A nanobody on the phosphotransferase subunit IIB of Spiroplasma: side-chain substitutions at the interface

The target is the PTS sugar transporter subunit IIB from an unclassified Spiroplasma, a member of the family of phosphocarrier proteins that take part in bacterial sugar uptake. The sequence used here may be a single domain of it.

Target sequence: MERKILLACSAGMSTSMVVNKMEKLAQQRNEKCEILALPASDAMDRLNEGWEIILLGPQVRFLETQFKQAAQKQGLDLPIAIIPFQDYAVADADKIFKLVEKTLVNFKK

The binder is a nanobody, a single antibody domain of 114 residues, numbered here sequentially along the chain and not by an antibody scheme.

Starting binder sequence: QVQLQESGGGLVQAGGSLRLSCAASGSDLSNAMMGWYRQAPGKQREFVAISYDGLSLYAGSVKGRFTISRDNAKNTVYLQMNSLEPEDTAVYYCNVYHGKRDYWGQGTQVTVSA

Every structure and every binding outcome described here comes from a prediction model; none has been measured in an experiment. In the starting model, the nanobody sits over a target helix carrying Phe85, Gln86, Tyr88 and Ala89, and over nearby loops that contribute Ser10, Gln59, Arg61 and Phe62. Phe85 is the centre of the contact: Met33 of the first binding loop (CDR1) and Ile50, Tyr52, Leu55 and Leu57 of the second (CDR2) all lie against it. The third loop (CDR3) attends to Arg61, with a salt bridge from Asp102, a hydrogen bond from Asn95 and the ring of Tyr97 resting on it. The framework contributes as well: Tyr37 hydrogen-bonds to the backbone of Gln59, Phe47 covers Ser10 and Gln59, and Trp104 meets Phe62. In each trial, mutations are made on the template, the best design so far, and the template changes only when a variant is predicted to bind better.

The first trial combines p.Leu57Tyr and p.Tyr58Phe. Looking at this pair, the predicted binding verdict is strongly unfavorable, and the template stays as it is. In the template, Leu57 of the binder lies among Met13, Phe85 and Tyr88 of the target, while its neighbour Tyr58 only grazes Met13. With both mutations, the model no longer settles on a reliable placement, so no new contacts can be read. Tyrosine is larger than leucine and brings a polar hydroxyl, which probably suits this greasy site poorly, although the two mutations are not separated.

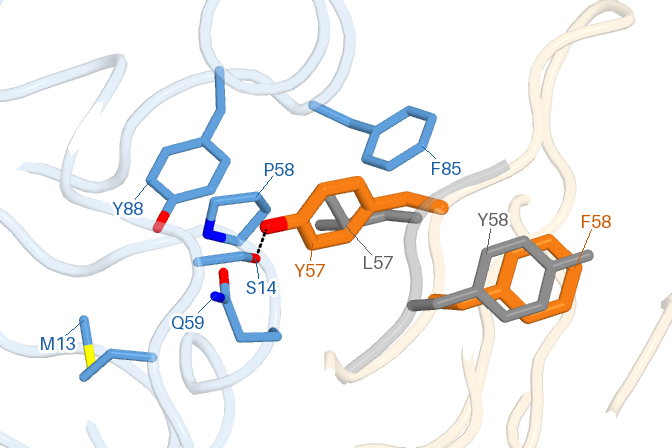
Close-up of p.Leu57Tyr and p.Tyr58Phe near target residues Met13, Phe85 and Tyr88, with the old side chains gray, the new ones orange and the target's residues blue. These views use one predicted model apiece and draw its polar contacts as dashes; the discussion ignores those that don't recur across predictions.

The second trial joins p.Tyr52Leu in CDR2 to p.Asp102Glu in CDR3. On the matter of these mutations, binding is predicted to suffer badly, and neither is kept. Tyr52 rests on the target's Phe85 in the template, and Asp102 forms a salt bridge with Arg61. The variant again has no dependable pose. Glutamate keeps the negative charge that Arg61 calls for, so charge alone does not account for the result; the longer side chain may fit less well, but the trial cannot tell this apart from an effect of Leu52.

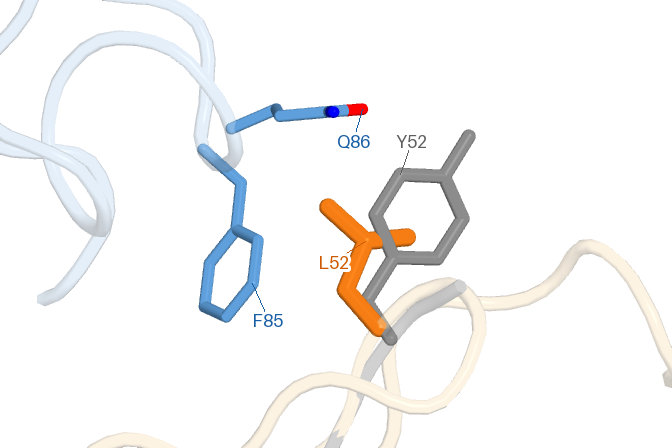
Close-up of p.Tyr52Leu, laid onto the earlier design's pose, with target residues Phe85 and Gln86.

In the third trial, p.Leu57Phe is made together with p.Tyr97Asp. With this pair, the binder is predicted to grip the target much worse, and the template is unchanged. Leu57 has its place among Met13, Phe85 and Tyr88, and Tyr97 lies over Arg61. Neither replacement can be followed in a trustworthy pose. An aspartate near Arg61 looks attractive on charge, yet it does not rescue the variant. The bulk of a second aromatic tried at position 57 is a possible cause, as is the loss of the Tyr97 ring.

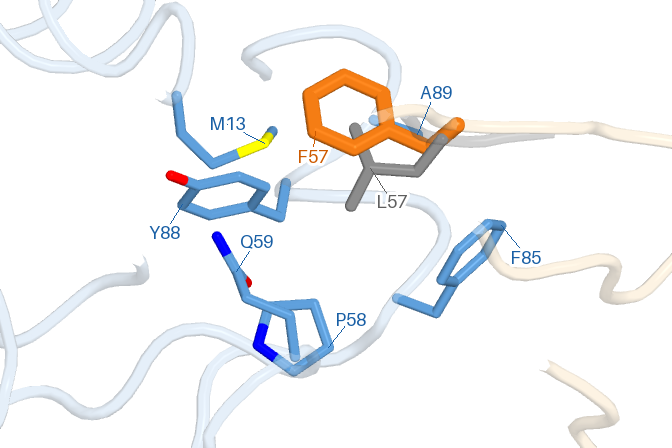
Close-up of p.Leu57Phe, laid onto the earlier design's pose, with target residues Met13, Phe85, Tyr88 and Ala89.

The next trial introduces p.Met33Glu in CDR1 and p.Asp53Asn in CDR2. Looking at the two together, the predicted binding verdict is favorable, and both are carried into the template. Met33 touches only Phe85; Glu33 keeps that contact and adds a salt bridge with the target's Arg61. Asp53 merely brushes Gln86, whereas Asn53 hydrogen-bonds to it. Leu57 also reaches Ala89. In exchange, Ile50 loses Gln59 and Asn95 loses its hydrogen bond to Arg61. The likely gain is a negative charge placed opposite a positive one, but the share owed to Asn53 is not isolated.

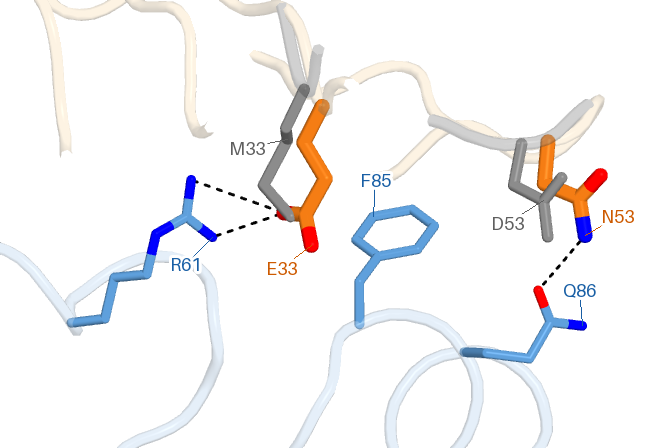
Close-up of p.Met33Glu and p.Asp53Asn with target residues Arg61, Phe85 and Gln86.

The following trial takes p.Leu29Phe in CDR1 with p.Lys100Gly in CDR3. On the matter of these mutations, binding is predicted to be essentially unaffected, and the template remains the design with Glu33 and Asn53. Neither Leu29 nor Lys100 has a lasting contact with the target, and neither do their replacements. The two changes differ greatly in size and charge, so their small effect most likely reflects their distance from the interface.

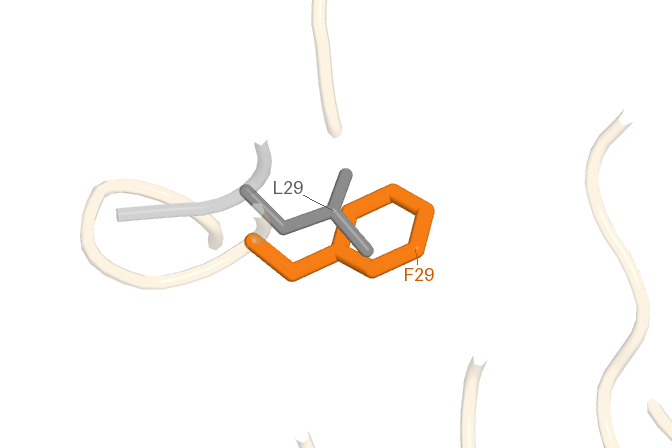
Close-up of p.Leu29Phe, where no target residue is close enough to be drawn.

Position 52 returns in a trial of p.Tyr52Asn with p.Tyr97His. With these mutations, the binder is predicted to grip the target worse, and they are not kept. Asn52 still touches Phe85, as Tyr52 does. His97 still lies on Arg61 and even adds a hydrogen bond to it. By count of interactions the variant loses nothing, so the contacts do not explain the result. One possibility is that histidine, with its smaller ring, covers Arg61 less fully than tyrosine.

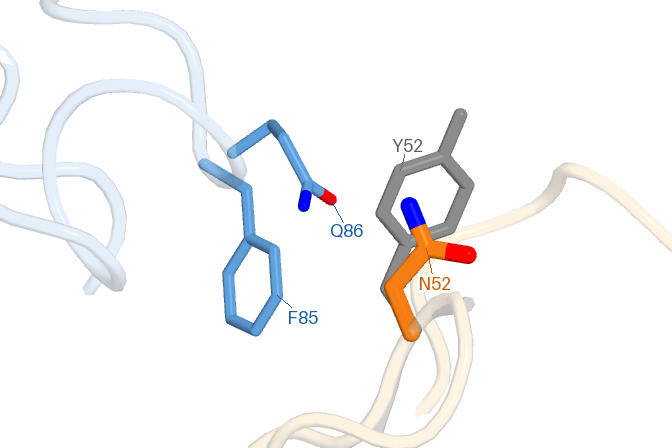
Close-up of p.Tyr52Asn with target residues Phe85 and Gln86.

Glu33 is replaced in the next trial, where p.Glu33Leu accompanies p.Ile50Thr. Looking at this pair, the predicted binding verdict is unfavorable, and the template keeps Glu33 and Ile50. Leu33 still lies against Phe85 but has no charge to offer Arg61, so the salt bridge disappears. Thr50 retains the contact with Phe85. Asn95 regains a hydrogen bond to Arg61, while Asn53 loses its own to Gln86. The loss of the charge pair probably matters, though the smaller, more polar Thr50 may share in the effect.

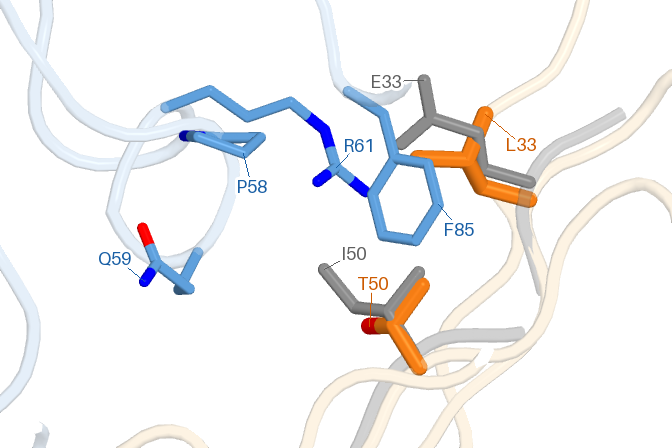
Close-up of p.Glu33Leu and p.Ile50Thr with target residues Arg61 and Phe85.

A trial of p.Tyr52Arg and p.Asn95Gly follows. On the matter of these mutations, binding is predicted to suffer, and the template is retained. Arg52 stays against Phe85, much as Tyr52 does. Asn95 has only a marginal contact with Arg61 in the current template, and Gly95 has none. Elsewhere, Tyr37 of the framework loses its hydrogen bond to the backbone of Gln59. That lost bond is consistent with weaker modelled binding, but the contacts do not show which mutation disturbs it.

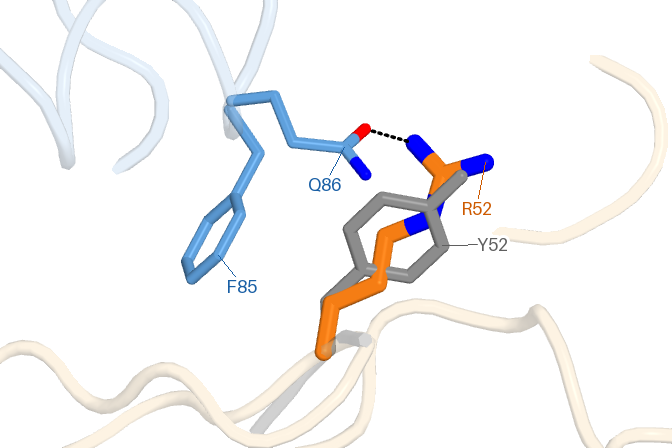
Close-up of p.Tyr52Arg with target residues Phe85 and Gln86.

The next trial pairs p.Asn53His with p.Leu55Trp, both in CDR2. With them, the binder is predicted to grip the target worse, and neither enters the template. Trp55 spreads over Phe85, Ala89 and Val90, where Leu55 touches Phe85 alone. His53, however, makes no steady contact, and the hydrogen bond of Asn53 to Gln86 is gone. The wider nonpolar contact apparently does not make up for what is lost, which is a reminder that more surface touched is not always a better fit.

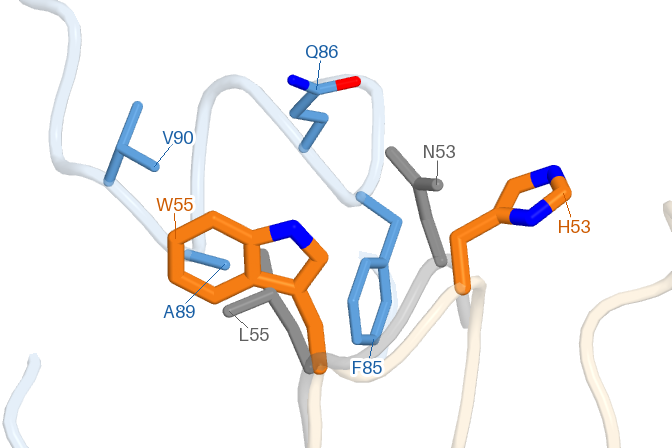
Close-up of p.Asn53His and p.Leu55Trp with target residues Phe85, Gln86, Ala89 and Val90.

Asn53 changes again in a trial of p.Asn53Ser with p.Asn95Trp. Looking at the pair, the predicted binding verdict is unfavorable, and the template stands. Ser53 preserves the hydrogen bond to Gln86. Trp95 comes no closer to Arg61 than Asn95 does, but the salt bridge between Asp102 and Arg61 is lost. A bulky tryptophan in CDR3 may disturb its neighbours there, although the trial does not test Trp95 without Ser53.

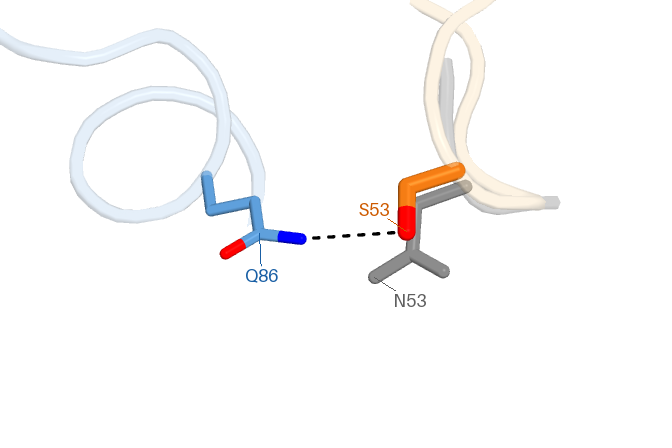
Close-up of p.Asn53Ser with target residue Gln86.

The trial after it takes p.Asn53Leu together with p.Tyr58Lys. On the matter of these mutations, binding is predicted to suffer, and Asn53 and Tyr58 stay in the template. Leu53 only skims Gln86, and the hydrogen bond is absent. Position 58 has no steady contact with the target before or after the change. Leucine's side chain cannot hydrogen-bond, so it is probably a poor partner for the polar Gln86; an indirect effect of Lys58 remains possible.

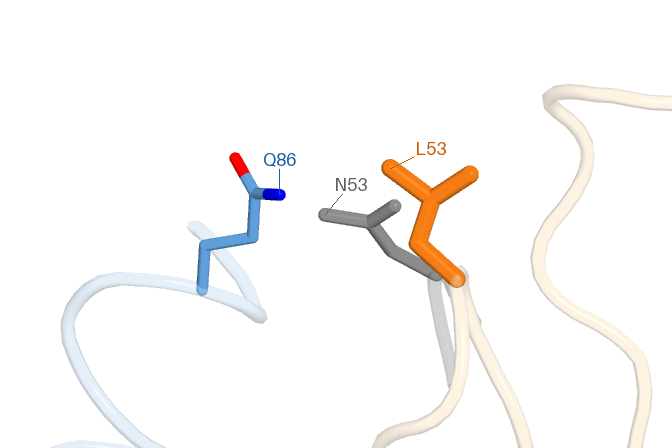
Close-up of p.Asn53Leu with target residue Gln86.

A further trial brings p.Glu33Arg and p.Tyr58Leu together. With this pair, the binder is predicted to grip the target much worse, and the template does not change. Glu33 forms a salt bridge with Arg61 and also lies against Phe85, while Tyr58 is out of steady contact. The variant gives no pose firm enough for its contacts to be described. Arginine at position 33 would set a positive charge near the target's own arginine, and repulsion between them is a reasonable explanation, with the caveat that Leu58 is present too.

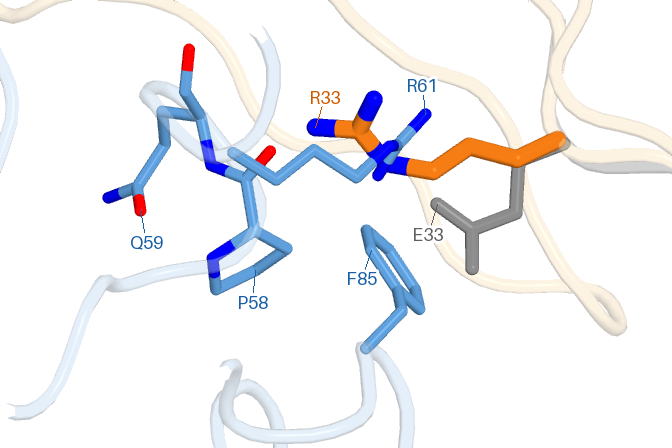
Close-up of p.Glu33Arg, laid onto the earlier design's pose, with target residues Arg61 and Phe85.

The same Leu58 appears in the next trial, now beside p.Ile50Val: the mutations are p.Ile50Val and p.Tyr58Leu. Looking at them, the predicted binding verdict is unfavorable, and the template keeps Ile50 and Tyr58. Val50 touches Phe85 just as Ile50 does, and position 58 again lacks a steady partner on the target. The listed contacts therefore leave the result unexplained. Valine is slightly smaller than isoleucine and may fill the space by Phe85 less completely.

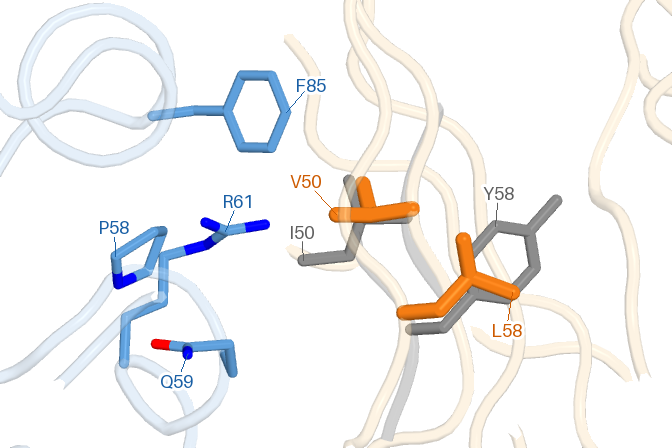
Close-up of p.Ile50Val and p.Tyr58Leu with target residues Pro58, Gln59, Arg61 and Phe85.

Next come p.Tyr52Asn and p.Leu57Val in one trial. On the matter of these mutations, binding is predicted to suffer, and the template is unaltered. Asn52 remains against Phe85. Val57 keeps Phe85 and Ala89 but no longer reaches Tyr88, which Leu57 does, and Asn53 loses its hydrogen bond to Gln86. The shorter valine probably fills the nonpolar site less well than leucine, though Asn52 may contribute.

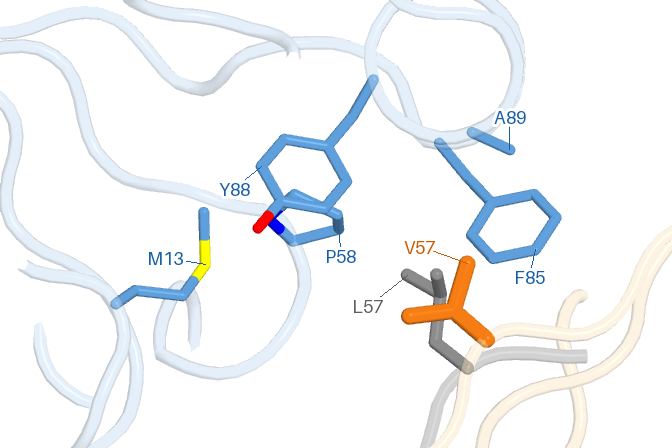
Close-up of p.Leu57Val with target residues Phe85, Tyr88 and Ala89.

Two lysines enter in the next trial, p.Tyr52Lys and p.Asp102Lys. With them, the binder is predicted to grip the target much worse, and both are set aside. Lys52 still lies on Phe85. At position 102, the salt bridge with Arg61 gives way to slight contact with Arg61 and Phe62. Replacing an acid with a base beside the target's arginine turns attraction into likely repulsion, which is the simplest reading of the large loss.

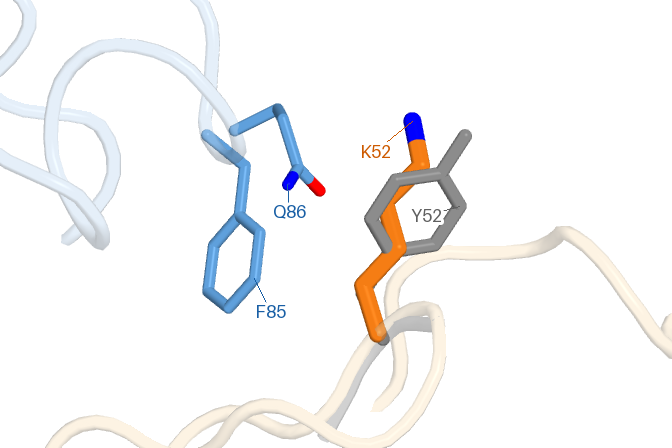
Close-up of p.Tyr52Lys with target residues Phe85 and Gln86.

The following trial reduces two CDR2 side chains, with p.Tyr52Gly and p.Ser56Ala. Looking at this pair, the predicted binding verdict is favorable, and both mutations join Glu33 and Asn53 in the template. Gly52 has only a light contact with Phe85 where Tyr52 had a substantial one, and position 56 grazes Phe85 in either form. Meanwhile, Leu55 gains contact with Gln86. Asp102 gives up its salt bridge with Arg61 and lies against Phe62 instead. Removing the bulk at position 52 may leave Leu55 more room to settle on the helix, but Ala56 is not tested separately.

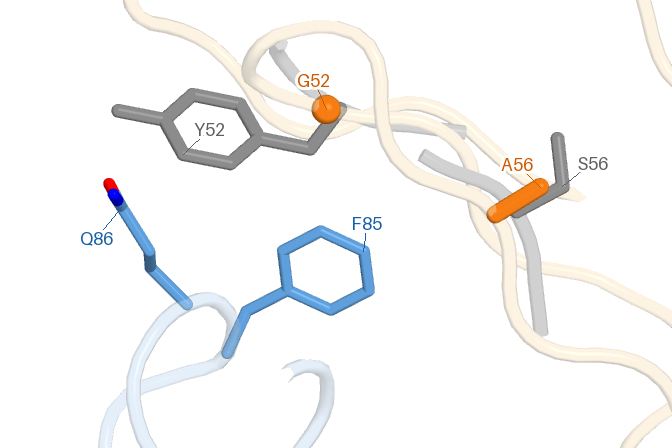
Close-up of p.Tyr52Gly and p.Ser56Ala with target residues Phe85 and Gln86.

On the new template, a trial makes p.Ile50Thr and p.Leu55Ile. On the matter of these mutations, binding is predicted to suffer badly, and the template keeps both original residues. Ile50 now meets Pro58 and Phe85, and Thr50 keeps only Phe85. Leu55 covers Phe85, Gln86, Ala89 and Val90, and Ile55 keeps only Phe85 and Ala89. Asp102 recovers its salt bridge with Arg61 while leaving Phe62, without rescuing the variant. The reduced nonpolar contact on both sides of Phe85 is the probable cause.

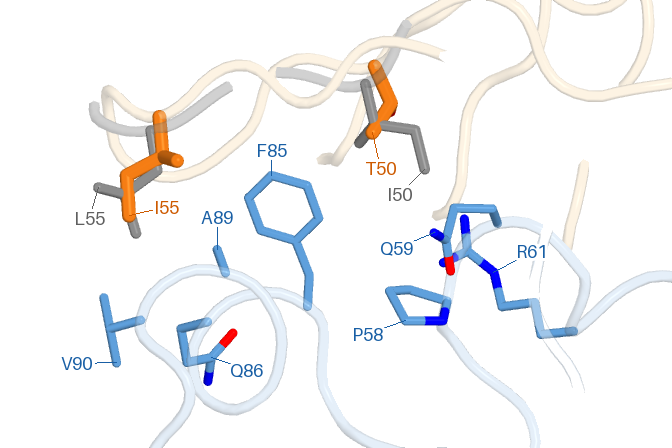
Close-up of p.Ile50Thr and p.Leu55Ile with target residues Pro58, Phe85, Gln86, Ala89 and Val90.

Position 50 is emptied in the next trial, which combines p.Ile50Gly and p.Tyr97Glu. With this pair, the binder is predicted to grip the target much worse, and the template remains in place. Gly50 barely meets Phe85 and no longer reaches Pro58, and Leu55 also loses Phe85. Glu97 still lies along Arg61, which in addition gains a hydrogen bond from Asn95 and a salt bridge from Asp102. These polar gains evidently do not offset the rest; the missing side chain at position 50 likely leaves Phe85 poorly covered.

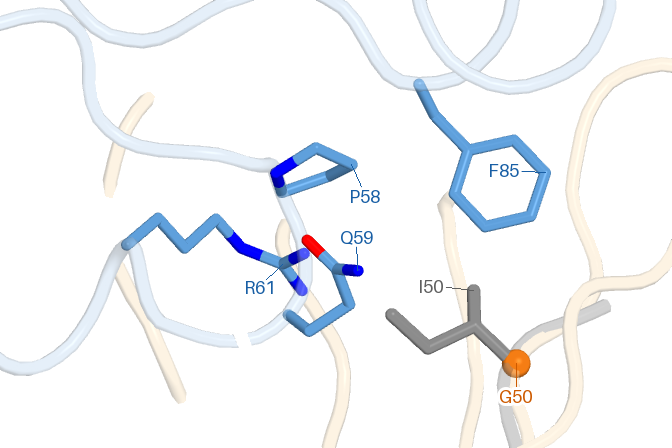
Close-up of p.Ile50Gly with target residues Pro58 and Phe85.

One more trial restores the tyrosine with p.Gly52Tyr and adds p.Asp102Thr. Looking at the two, the predicted binding verdict is unfavorable, and Gly52 and Asp102 are kept. Tyr52 regains its full contact with Phe85, but Ile50 loses Pro58, and Leu55 loses Gln86 and Ala89. Thr102 has no steady contact, whereas Asp102 lies against Phe62. The large ring at position 52 may crowd its neighbours, although the change at position 102 could also account for part of the loss.

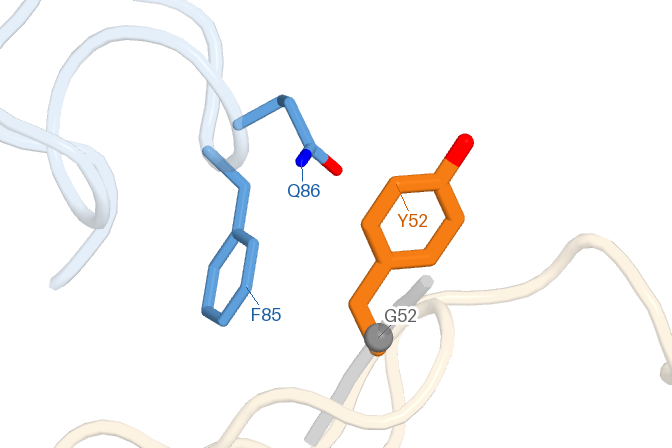
Close-up of p.Gly52Tyr with target residues Phe85 and Gln86.

This is the last trial, and the best design is therefore the template it started from, which carries p.Met33Glu, p.Asp53Asn, p.Tyr52Gly and p.Ser56Ala. It is predicted to bind far better than the starting design, and the model has moderate confidence in its interface.

Final binder sequence: QVQLQESGGGLVQAGGSLRLSCAASGSDLSNAEMGWYRQAPGKQREFVAISGNGLALYAGSVKGRFTISRDNAKNTVYLQMNSLEPEDTAVYYCNVYHGKRDYWGQGTQVTVSA

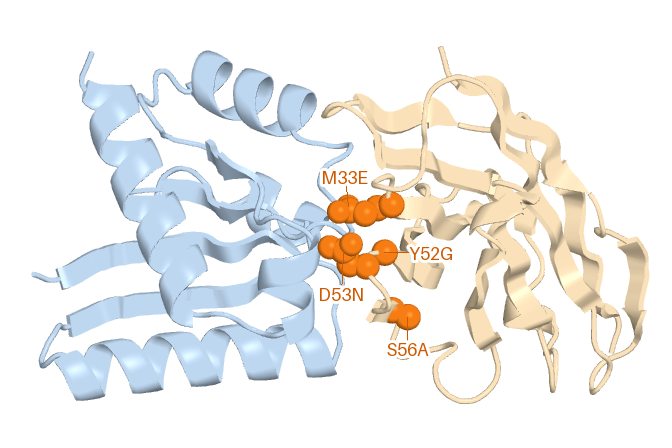
The whole final complex, with the target pale blue, the binder pale orange and the side chains that differ from the start shown as orange spheres.

Taken together, the predictions favor a binder that covers Phe85 and its helix with compact, branched nonpolar side chains. Leucine at 57 is preferred over tyrosine, phenylalanine and valine, leucine at 55 over tryptophan and isoleucine, and isoleucine at 50 over valine, threonine and glycine, though each alternative was tried with a second mutation. Position 52, between these residues, does best as glycine in company with Ala56; every larger residue tried there ranks lower, again never alone. Around Arg61, the predictions favor an acid at position 33 and warn against a base at 33 or 102. Aspartate is the best residue tried at 102, even though its partner in the final model is Phe62 and not Arg61. Position 97 appears to want tyrosine, since aspartate, glutamate and histidine all come out lower in their pairs. Opposite Gln86, asparagine at 53 is favored; serine can make the same hydrogen bond, but its only trial also carried Trp95. The framework residues Tyr37, Phe47 and Trp104 support the loops throughout and were never varied, so their contacts are worth keeping but their importance is untested. What to avoid is bulk at 52 or 57, lost nonpolar cover over Phe85, and positive charge beside Arg61. Positions 29 and 100, away from the target, seem free to change with little predicted effect.